A proline set between two cysteines marks this site on a C4-type zinc ribbon domain-containing protein from Cloacimonadota bacterium. Beside its loop lie a helix rich in basic residues and a strand-like stretch that runs from acidic to hydrophobic.

Target: MDKQLELLIMLHDLDLLLKEINNEKKAGFEVTEHKEELRKAKEKVIKGLEPTFLKRYEKLIDRYPRAVAPVIDGICYGCFVTLPTSFVVRKNKNEEVTICPYCGRFIYWFED

Starting nanobody: QVQLQESGGGSVQAGGSLRLSCVASGSTSNIVDTDWYRQAPGKQRELVAGIFMLGRTEYGDFVKGRFTISRDNAKNTVYLQMDSLKPEDTAVYYCAAFVEEGRRQFRDYWGHGTQVTVSS

The two are predicted to dock like this:
Amino acid sequence: MDKQLELLIMLHDLDLLLKEINNEKKAGFEVTEHKEELRKAKEKVIKGLEPTFLKRYEKLIDRYPRAVAPVIDGICYGCFVTLPTSFVVRKNKNEEVTICPYCGRFIYWFED
Amino acid sequence: QVQLQESGGGSVQAGGSLRLSCVASGSTSNIVDTDWYRQAPGKQRELVAGIFMLGRTEYGDFVKGRFTISRDNAKNTVYLQMDSLKPEDTAVYYCAAFVEEGRRQFRDYWGHGTQVTVSS
Repeated sequence: MDKQLELLIMLHDLDLLLKEINNEKKAGFEVTEHKEELRKAKEKVIKGLEPTFLKRYEKLIDRYPRAVAPVIDGICYGCFVTLPTSFVVRKNKNEEVTICPYCGRFIYWFED
Repeated sequence: QVQLQESGGGSVQAGGSLRLSCVASGSTSNIVDTDWYRQAPGKQRELVAGIFMLGRTEYGDFVKGRFTISRDNAKNTVYLQMDSLKPEDTAVYYCAAFVEEGRRQFRDYWGHGTQVTVSS
């Protein structure tokens, strides 16, 4: 899997975890104590991202709950639109950063 | 490389209409999206509208149905139709494109902007 794509998936997972912690503040002090460790991990991931990808990620998460989405059976699960055949038949899936031509999210191929 | 040229700005009275054009030239086949931004003096640049490769459109919250983004692929041109203009719409309007220029190579390109002035 492409390194930038891996970092985007990791950044997205960390952001979702941080969002869940903020929404469940009554979950207890142990959850709160791990919040700073998650922030530090996020900072490390951000340092590894190309600035253009980080800028686009921030634009996406500002407007959508999800900036990174899987493709399953040719469907982008960010916008639920079937991708053109040219995307579905691509060689080297997950070995490059790919952007959904309909919604602009970063996509990765779940099944291959 | 991509070059963007805005046009269609000018002065109108409140309630009037303008249509902005953004003409793209150069290696335009891999534009992922084209956006309109605006910036008033002393304010941050803000998204007005965007159009994606397959035609999905987005609008900033302040637009509230007054503006429409569209595209003519034959002319490599993206339009912003602005209706029911208000004095607070006074700003420099910028066209921006996000372009895939090769494997893993993405760049933002910006036009020089066009002034829109709405008088009360």

Structures here are computed, and every change in binding is a model's judgment of the interface, not a measurement. Numbering is sequential along each chain and follows no antibody scheme. Replaced residues belong to the binder, and the residues they contact belong to the target. Each candidate is compared with the baseline, the best design so far.

## Candidate 1: positions 103 and 104

CDR3 takes two replacements, Arg103 to Tyr and Arg104 to Met. Arg103 forms a salt bridge with target Glu96, while Arg104 forms one with Asp2 and also contacts Glu95 and Glu96.

Predicted binding is reduced. Tyr103 hydrogen-bonds to the Glu95 backbone, and Met104 rests against Asp2, Glu96 and Val97. Both salt bridges disappear, but the contacts do not establish which change is responsible.

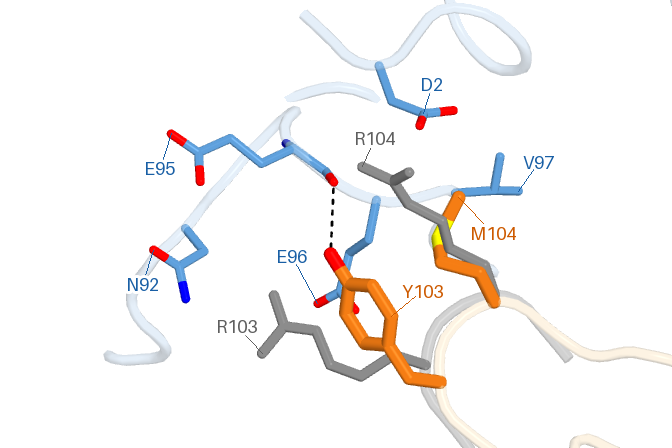
Arg103 to Tyr and Arg104 to Met near target Asp2, Glu95 and Glu96, with old side chains gray, new ones orange and target residues blue. Throughout, dashed lines are the polar contacts of just the one model drawn; only those that persist from model to model count as bonds in the text.

## Candidate 2: positions 32, 106 and 108

Val32 to Ala in CDR1 joins Phe106 to Tyr and Asp108 to Tyr in CDR3. Val32 contacts target Ile99, Phe106 lies against Phe53 and Ile99, and Asp108 grazes Lys55.

Predicted binding improves, making this the baseline. Tyr106 keeps the hydrophobic contacts and adds a hydrogen bond to the Val97 backbone. Tyr108 lies along target Lys55 and Arg56, whose long aliphatic stems can support a ring. These additions plausibly outweigh Ala32's fainter contact with Ile99.

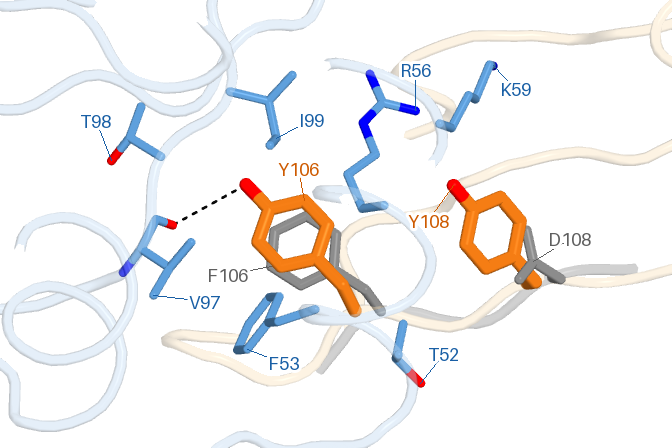
Phe106 to Tyr and Asp108 to Tyr beside target Phe53, Arg56, Val97 and Ile99.

## Candidate 3: positions 106 and 108

Tyr106 to Phe and Tyr108 to Asp restore the starting residues at the target's Val97 backbone and Lys55–Arg56 surface, leaving Ala32 in place.

The result is reduced predicted binding. Phe106 still packs but loses the hydrogen bond, and Asp108 forms a salt bridge with Lys55 that apparently cannot compensate. The tyrosines therefore help as a pair, though their shares are unresolved.

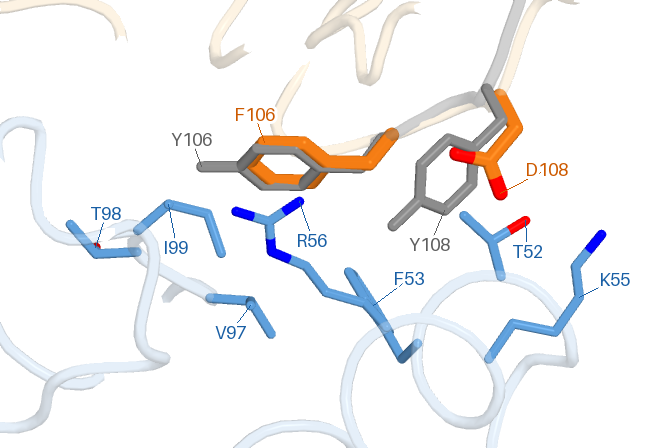
Tyr106 to Phe and Tyr108 to Asp near target Phe53, Lys55, Arg56 and Val97.

## Candidate 4: positions 53, 104 and 106

Met53 to Val in CDR2 comes with Arg104 to Tyr and Tyr106 to Val. Met53 holds target Pro101 through packing and a backbone hydrogen bond, Arg104 pairs with Asp2, and Tyr106 covers Phe53 and Ile99.

Predicted binding is sharply reduced, and the model cannot place the binder reliably. One possible cause is that valine is too short to replace the ring at 106.

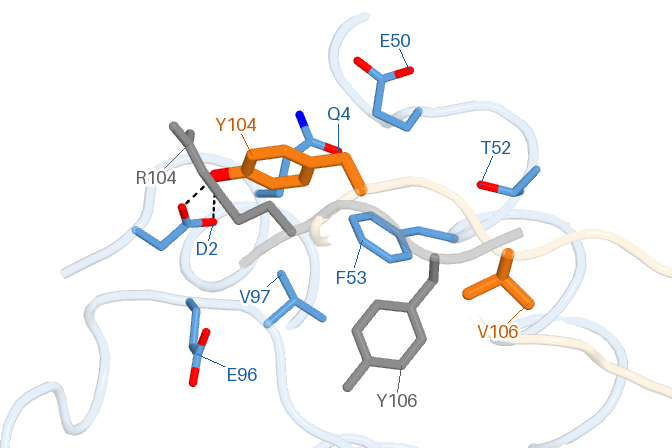
Arg104 to Tyr and Tyr106 to Val near target Asp2, Phe53 and Val97.

## Candidate 5: positions 58, 98 and 103

The replacements are Glu58 to Trp, Phe98 to Arg and Arg103 to Asn. In CDR2, Glu58 engages target Arg63 and Tyr64. In CDR3, Phe98 contacts target Thr52, Arg56 and Ile99, while Arg103 now only brushes Glu95 and Glu96.

A large reduction in predicted binding follows, with no dependable pose. Removing an acid and adding a base opposite a basic helix is a likely problem.

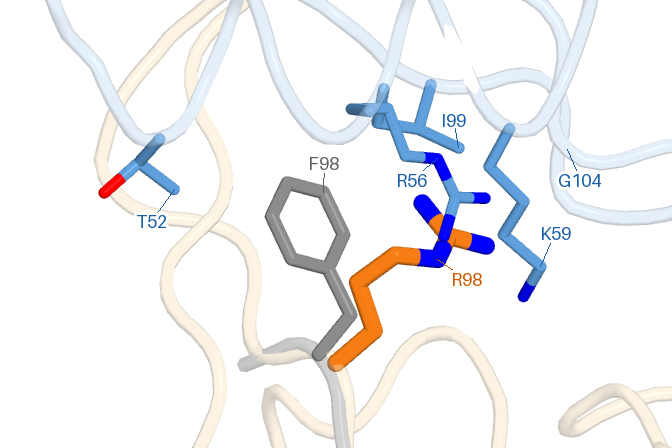
Phe98 to Arg, laid onto the baseline pose, near target Thr52, Arg56 and Ile99.

## Candidate 6: positions 32 and 52

Ala32 to Leu accompanies Phe52 to Glu in CDR2. Ala32 skims target Ile99, and Phe52 lies across Tyr102, Cys103 and Gly104.

This candidate reduces predicted binding. Leu32 makes only faint contacts, while Glu52 hydrogen-bonds to Tyr64 and touches Cys103. Binder Met53 loses its packing on Pro101, and Leu54 loses its Pro101 hydrogen bond and Pro84 contact, suggesting that the ring helps seat CDR2.

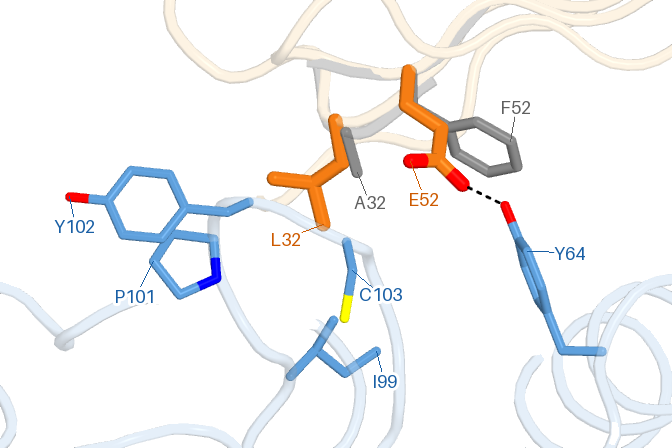
Phe52 to Glu and Ala32 to Leu near target Tyr64, Pro101 and Cys103, with the old binder laid onto the new pose.

## Candidate 7: positions 33, 56 and 100

Here the replacements are Asp33 to Glu in CDR1, Arg56 to Lys in CDR2 and Glu100 to Lys in CDR3. Asp33 pairs with target Arg56 and Lys59, binder Arg56 leans on Tyr102, and Glu100 sits near the like-charged Glu96.

Predicted binding comes out reduced. Glu33 keeps both salt bridges, and Lys56 adds contacts with Tyr64 and Cys103. Lys100 pairs with Glu96 but approaches target Arg90. That repulsion might matter, though the contacts offer no clear explanation.

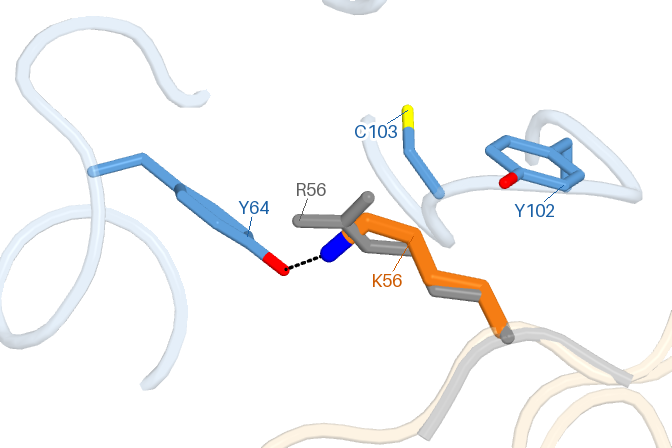
Binder Arg56 to Lys beside target Tyr64, Tyr102 and Cys103.

## Candidate 8: positions 54, 59 and 100

Leu54 to Ile and Tyr59 to Arg in CDR2 join Glu100 to Val. Leu54 nestles among target Pro84, Pro101 and Tyr102, Tyr59's backbone hydrogen-bonds to Arg63, and Glu100 neighbors Glu96.

Predicted binding is greatly reduced, leaving the pose uncertain. Isoleucine branches nearer the backbone and may fit poorly, while Arg59 could repel target Arg63.

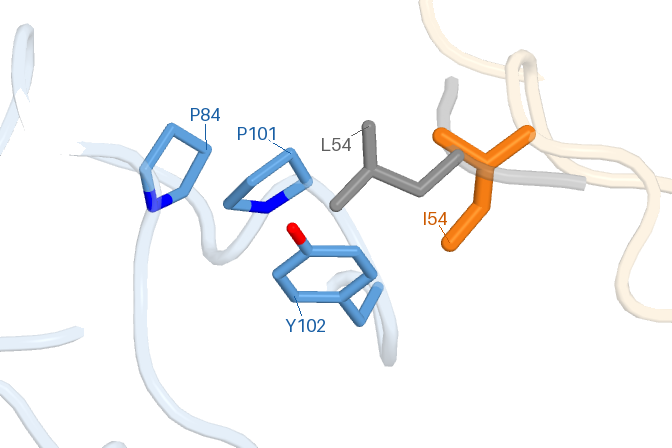
Leu54 to Ile beside target Pro84, Pro101 and Tyr102.

## Candidate 9: positions 53 and 98

Met53 to Ala and Phe98 to Tyr alter the residues that contact target Pro101 and the Thr52, Arg56 and Ile99 patch, respectively.

Together they reduce predicted binding. Tyr98 retains packing on target Arg56 and Ile99 and hydrogen-bonds to the Thr52 backbone, but Ala53 hardly reaches Pro101. The weakened hold on the proline is the likelier cause.

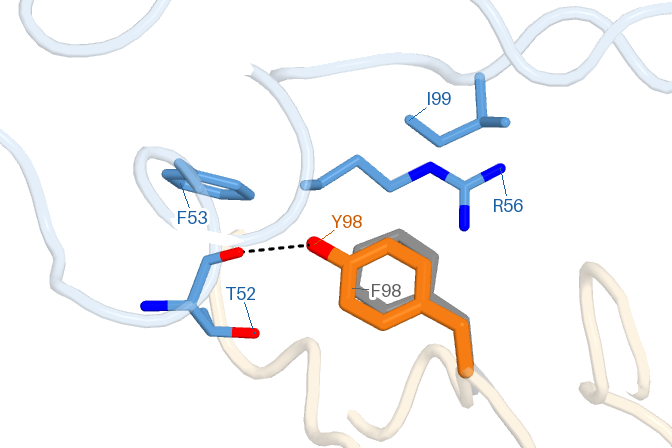
Phe98 to Tyr near target Thr52, Arg56 and Ile99.

## Candidate 10: positions 56, 103 and 106

This candidate carries Arg56 to Ser, Arg103 to Ile and Tyr106 to Asn. The old residues contact target Tyr102, the fringe of Glu95 and Glu96, and the Phe53, Val97 and Ile99 patch, respectively.

Predicted binding is heavily reduced, and no trustworthy pose emerges. Small polar side chains at 56 and 106 probably leave aromatic target surfaces uncovered.

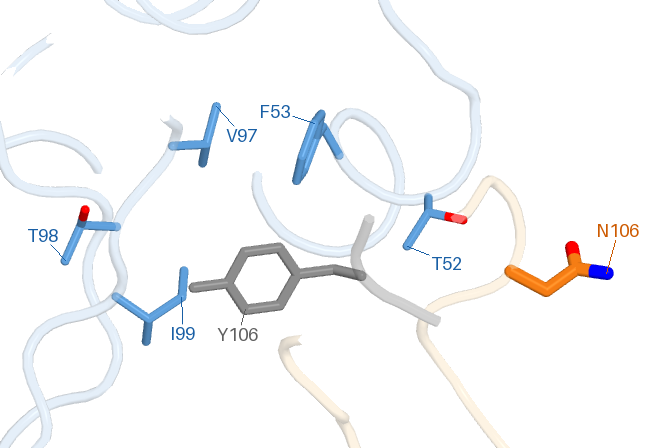
Tyr106 to Asn, laid onto the baseline pose, near target Phe53, Val97 and Ile99.

## Candidate 11: positions 100 and 107

Glu100 to Asp and Arg107 to Lys both preserve charge in CDR3. Glu100 is close to target Glu96, and Arg107 grazes Thr52.

Predicted binding is essentially unchanged, so the baseline stays. Asp100 has no consistent partner and Lys107 still grazes Thr52, suggesting that both positions are peripheral.

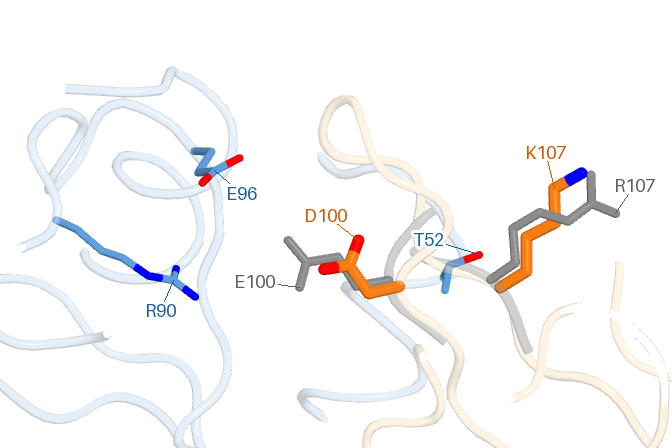
Arg107 to Lys and Glu100 to Asp near target Thr52, Arg90 and Glu96.

## Candidate 12: positions 104 and 107

Arg104 to Lys is paired with Arg107 to Lys. Arg104 contacts target Asp2 and Glu96, while Arg107 is at the edge of Thr52.

Predicted binding stays about level, and neither replacement is kept. Lys107 remains marginal. Lys104 touches Glu96 and hydrogen-bonds to the Glu95 backbone but loses the Asp2 salt bridge, which thus seems dispensable.

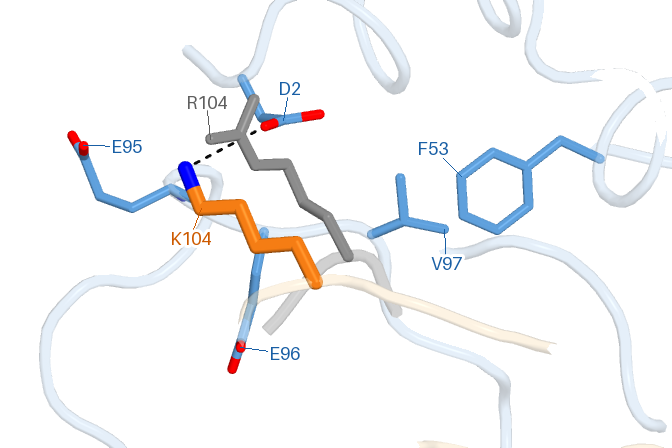
Arg104 to Lys near target Asp2, Glu95 and Glu96.

## Candidate 13: positions 52, 59 and 98

Phe52 to Glu, Tyr59 to Phe and Phe98 to Leu come together. Phe52 covers target Tyr102 through Gly104, Tyr59's backbone meets Arg63, and Phe98 contacts target Thr52, Arg56 and Ile99.

The reduction in predicted binding is large, and the binder's position is unresolved. Losing two packing rings at once may explain why it fares worse than candidate 6.

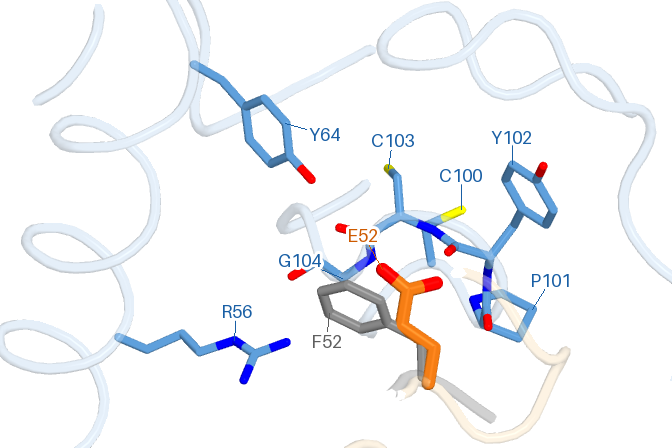
Phe52 to Glu, laid onto the baseline pose, near target Tyr102, Cys103 and Gly104.

## Candidate 14: positions 33 and 104

Asp33 to Glu is combined with Arg104 to Ser. Asp33 pairs with target Arg56 and Lys59, and Arg104 reaches Asp2 and Glu96.

Predicted binding is improved, and both replacements enter the baseline. The longer Glu33 keeps its salt bridges and adds Arg63. Ser104 sits against Val97 and hydrogen-bonds to its backbone. Either could help, although candidate 7 shows that Glu33 does not guarantee a gain.

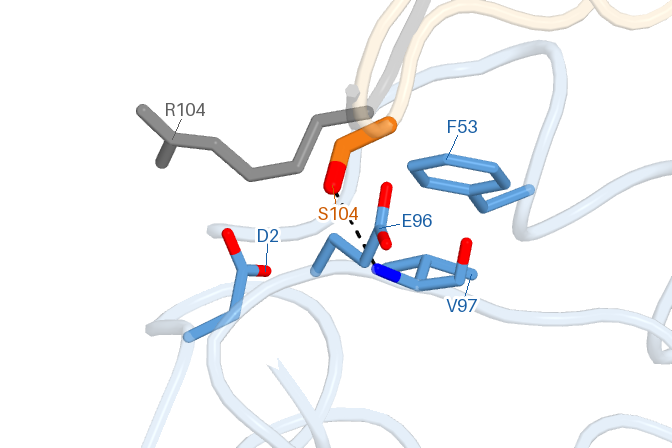
Arg104 to Ser near target Asp2, Glu96 and Val97.

## Candidate 15: positions 98, 106 and 107

CDR3 receives Phe98 to Gly, Tyr106 to Asn and Arg107 to Gln. The two rings share target Ile99 and cover Thr52, Phe53, Arg56 and Val97 between them, while Arg107 skims Thr52.

Predicted binding is severely reduced, with no credible pose. Removing both rings probably strips away much of this loop's hydrophobic contact.

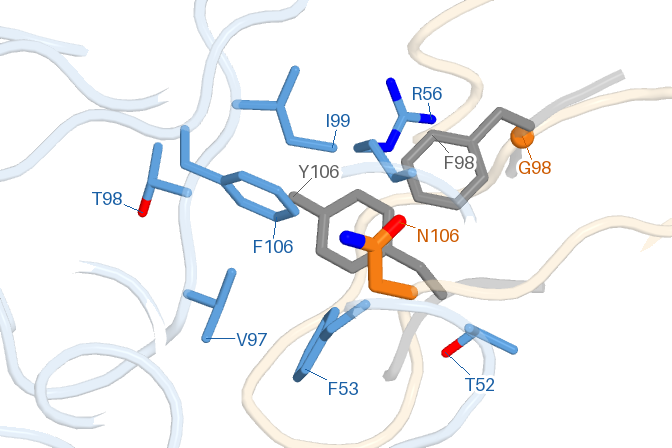
Tyr106 to Asn and Phe98 to Gly near target Phe53, Arg56 and Ile99.

## Candidate 16: positions 35, 103 and 108

Asp35 to Trp in CDR1 joins Arg103 to Glu and Tyr108 to Val. Asp35 pairs with target Lys59, Arg103 rests on Glu96, and Tyr108 spans target Thr52, Lys55 and Arg56.

Predicted binding is much reduced, and the model settles on no pose. A lost salt bridge, an acid beside Glu96 and a missing ring could each contribute.

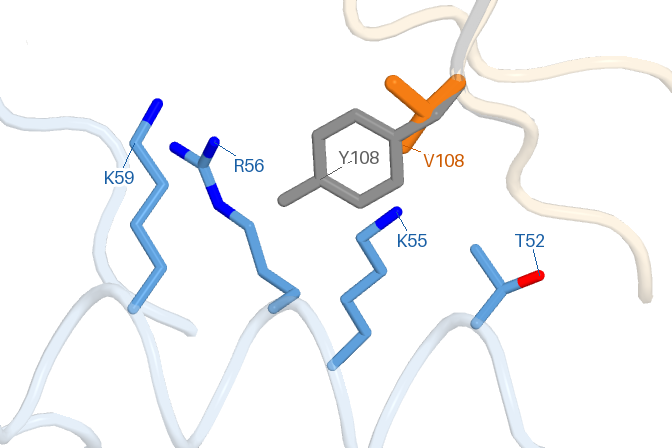
Tyr108 to Val, laid onto the baseline pose, near target Thr52, Lys55 and Arg56.

## What the target wants

Candidate 14 is the best design, carrying Val32 to Ala, Asp33 to Glu, Arg104 to Ser, Phe106 to Tyr and Asp108 to Tyr. Its predicted binding is greatly improved over the start, with moderate confidence in the interface.

Final sequence: QVQLQESGGGSVQAGGSLRLSCVASGSTSNIAETDWYRQAPGKQRELVAGIFMLGRTEYGDFVKGRFTISRDNAKNTVYLQMDSLKPEDTAVYYCAAFVEEGRSQYRYYWGHGTQVTVSS

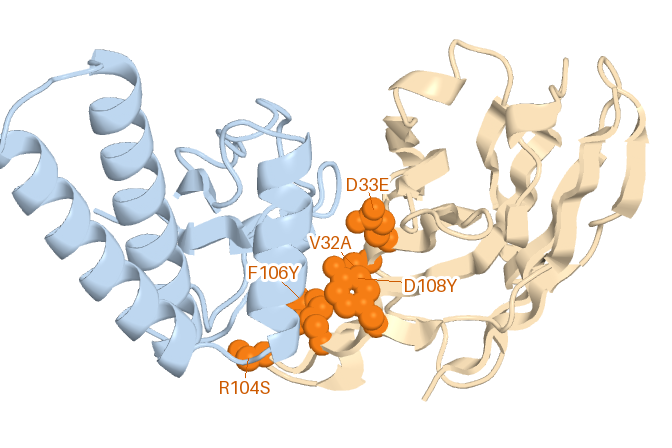
The final complex, with the target pale blue, the binder pale orange and side chains that differ from the start as orange spheres.

The predictions favor acids at binder positions 33, 35 and 58, facing target Arg56, Lys59 and Arg63. Around the target's Pro101 loop, they favor a ring at 52 and the hydrophobic Met53 and Leu54. In CDR3, they favor Phe98 and Tyr106 over target Ile99 and its neighbors, with Tyr108 along the helix. Position 104 does well with a small polar residue near Val97, and positions 100 and 107 tolerate the charge-preserving replacements tried.

Because replacements come in groups, these preferences are inferences. The predictions argue against shrinking the aromatic residues, putting an acid at 52, or trading the helix-facing acids for bulky neutral side chains.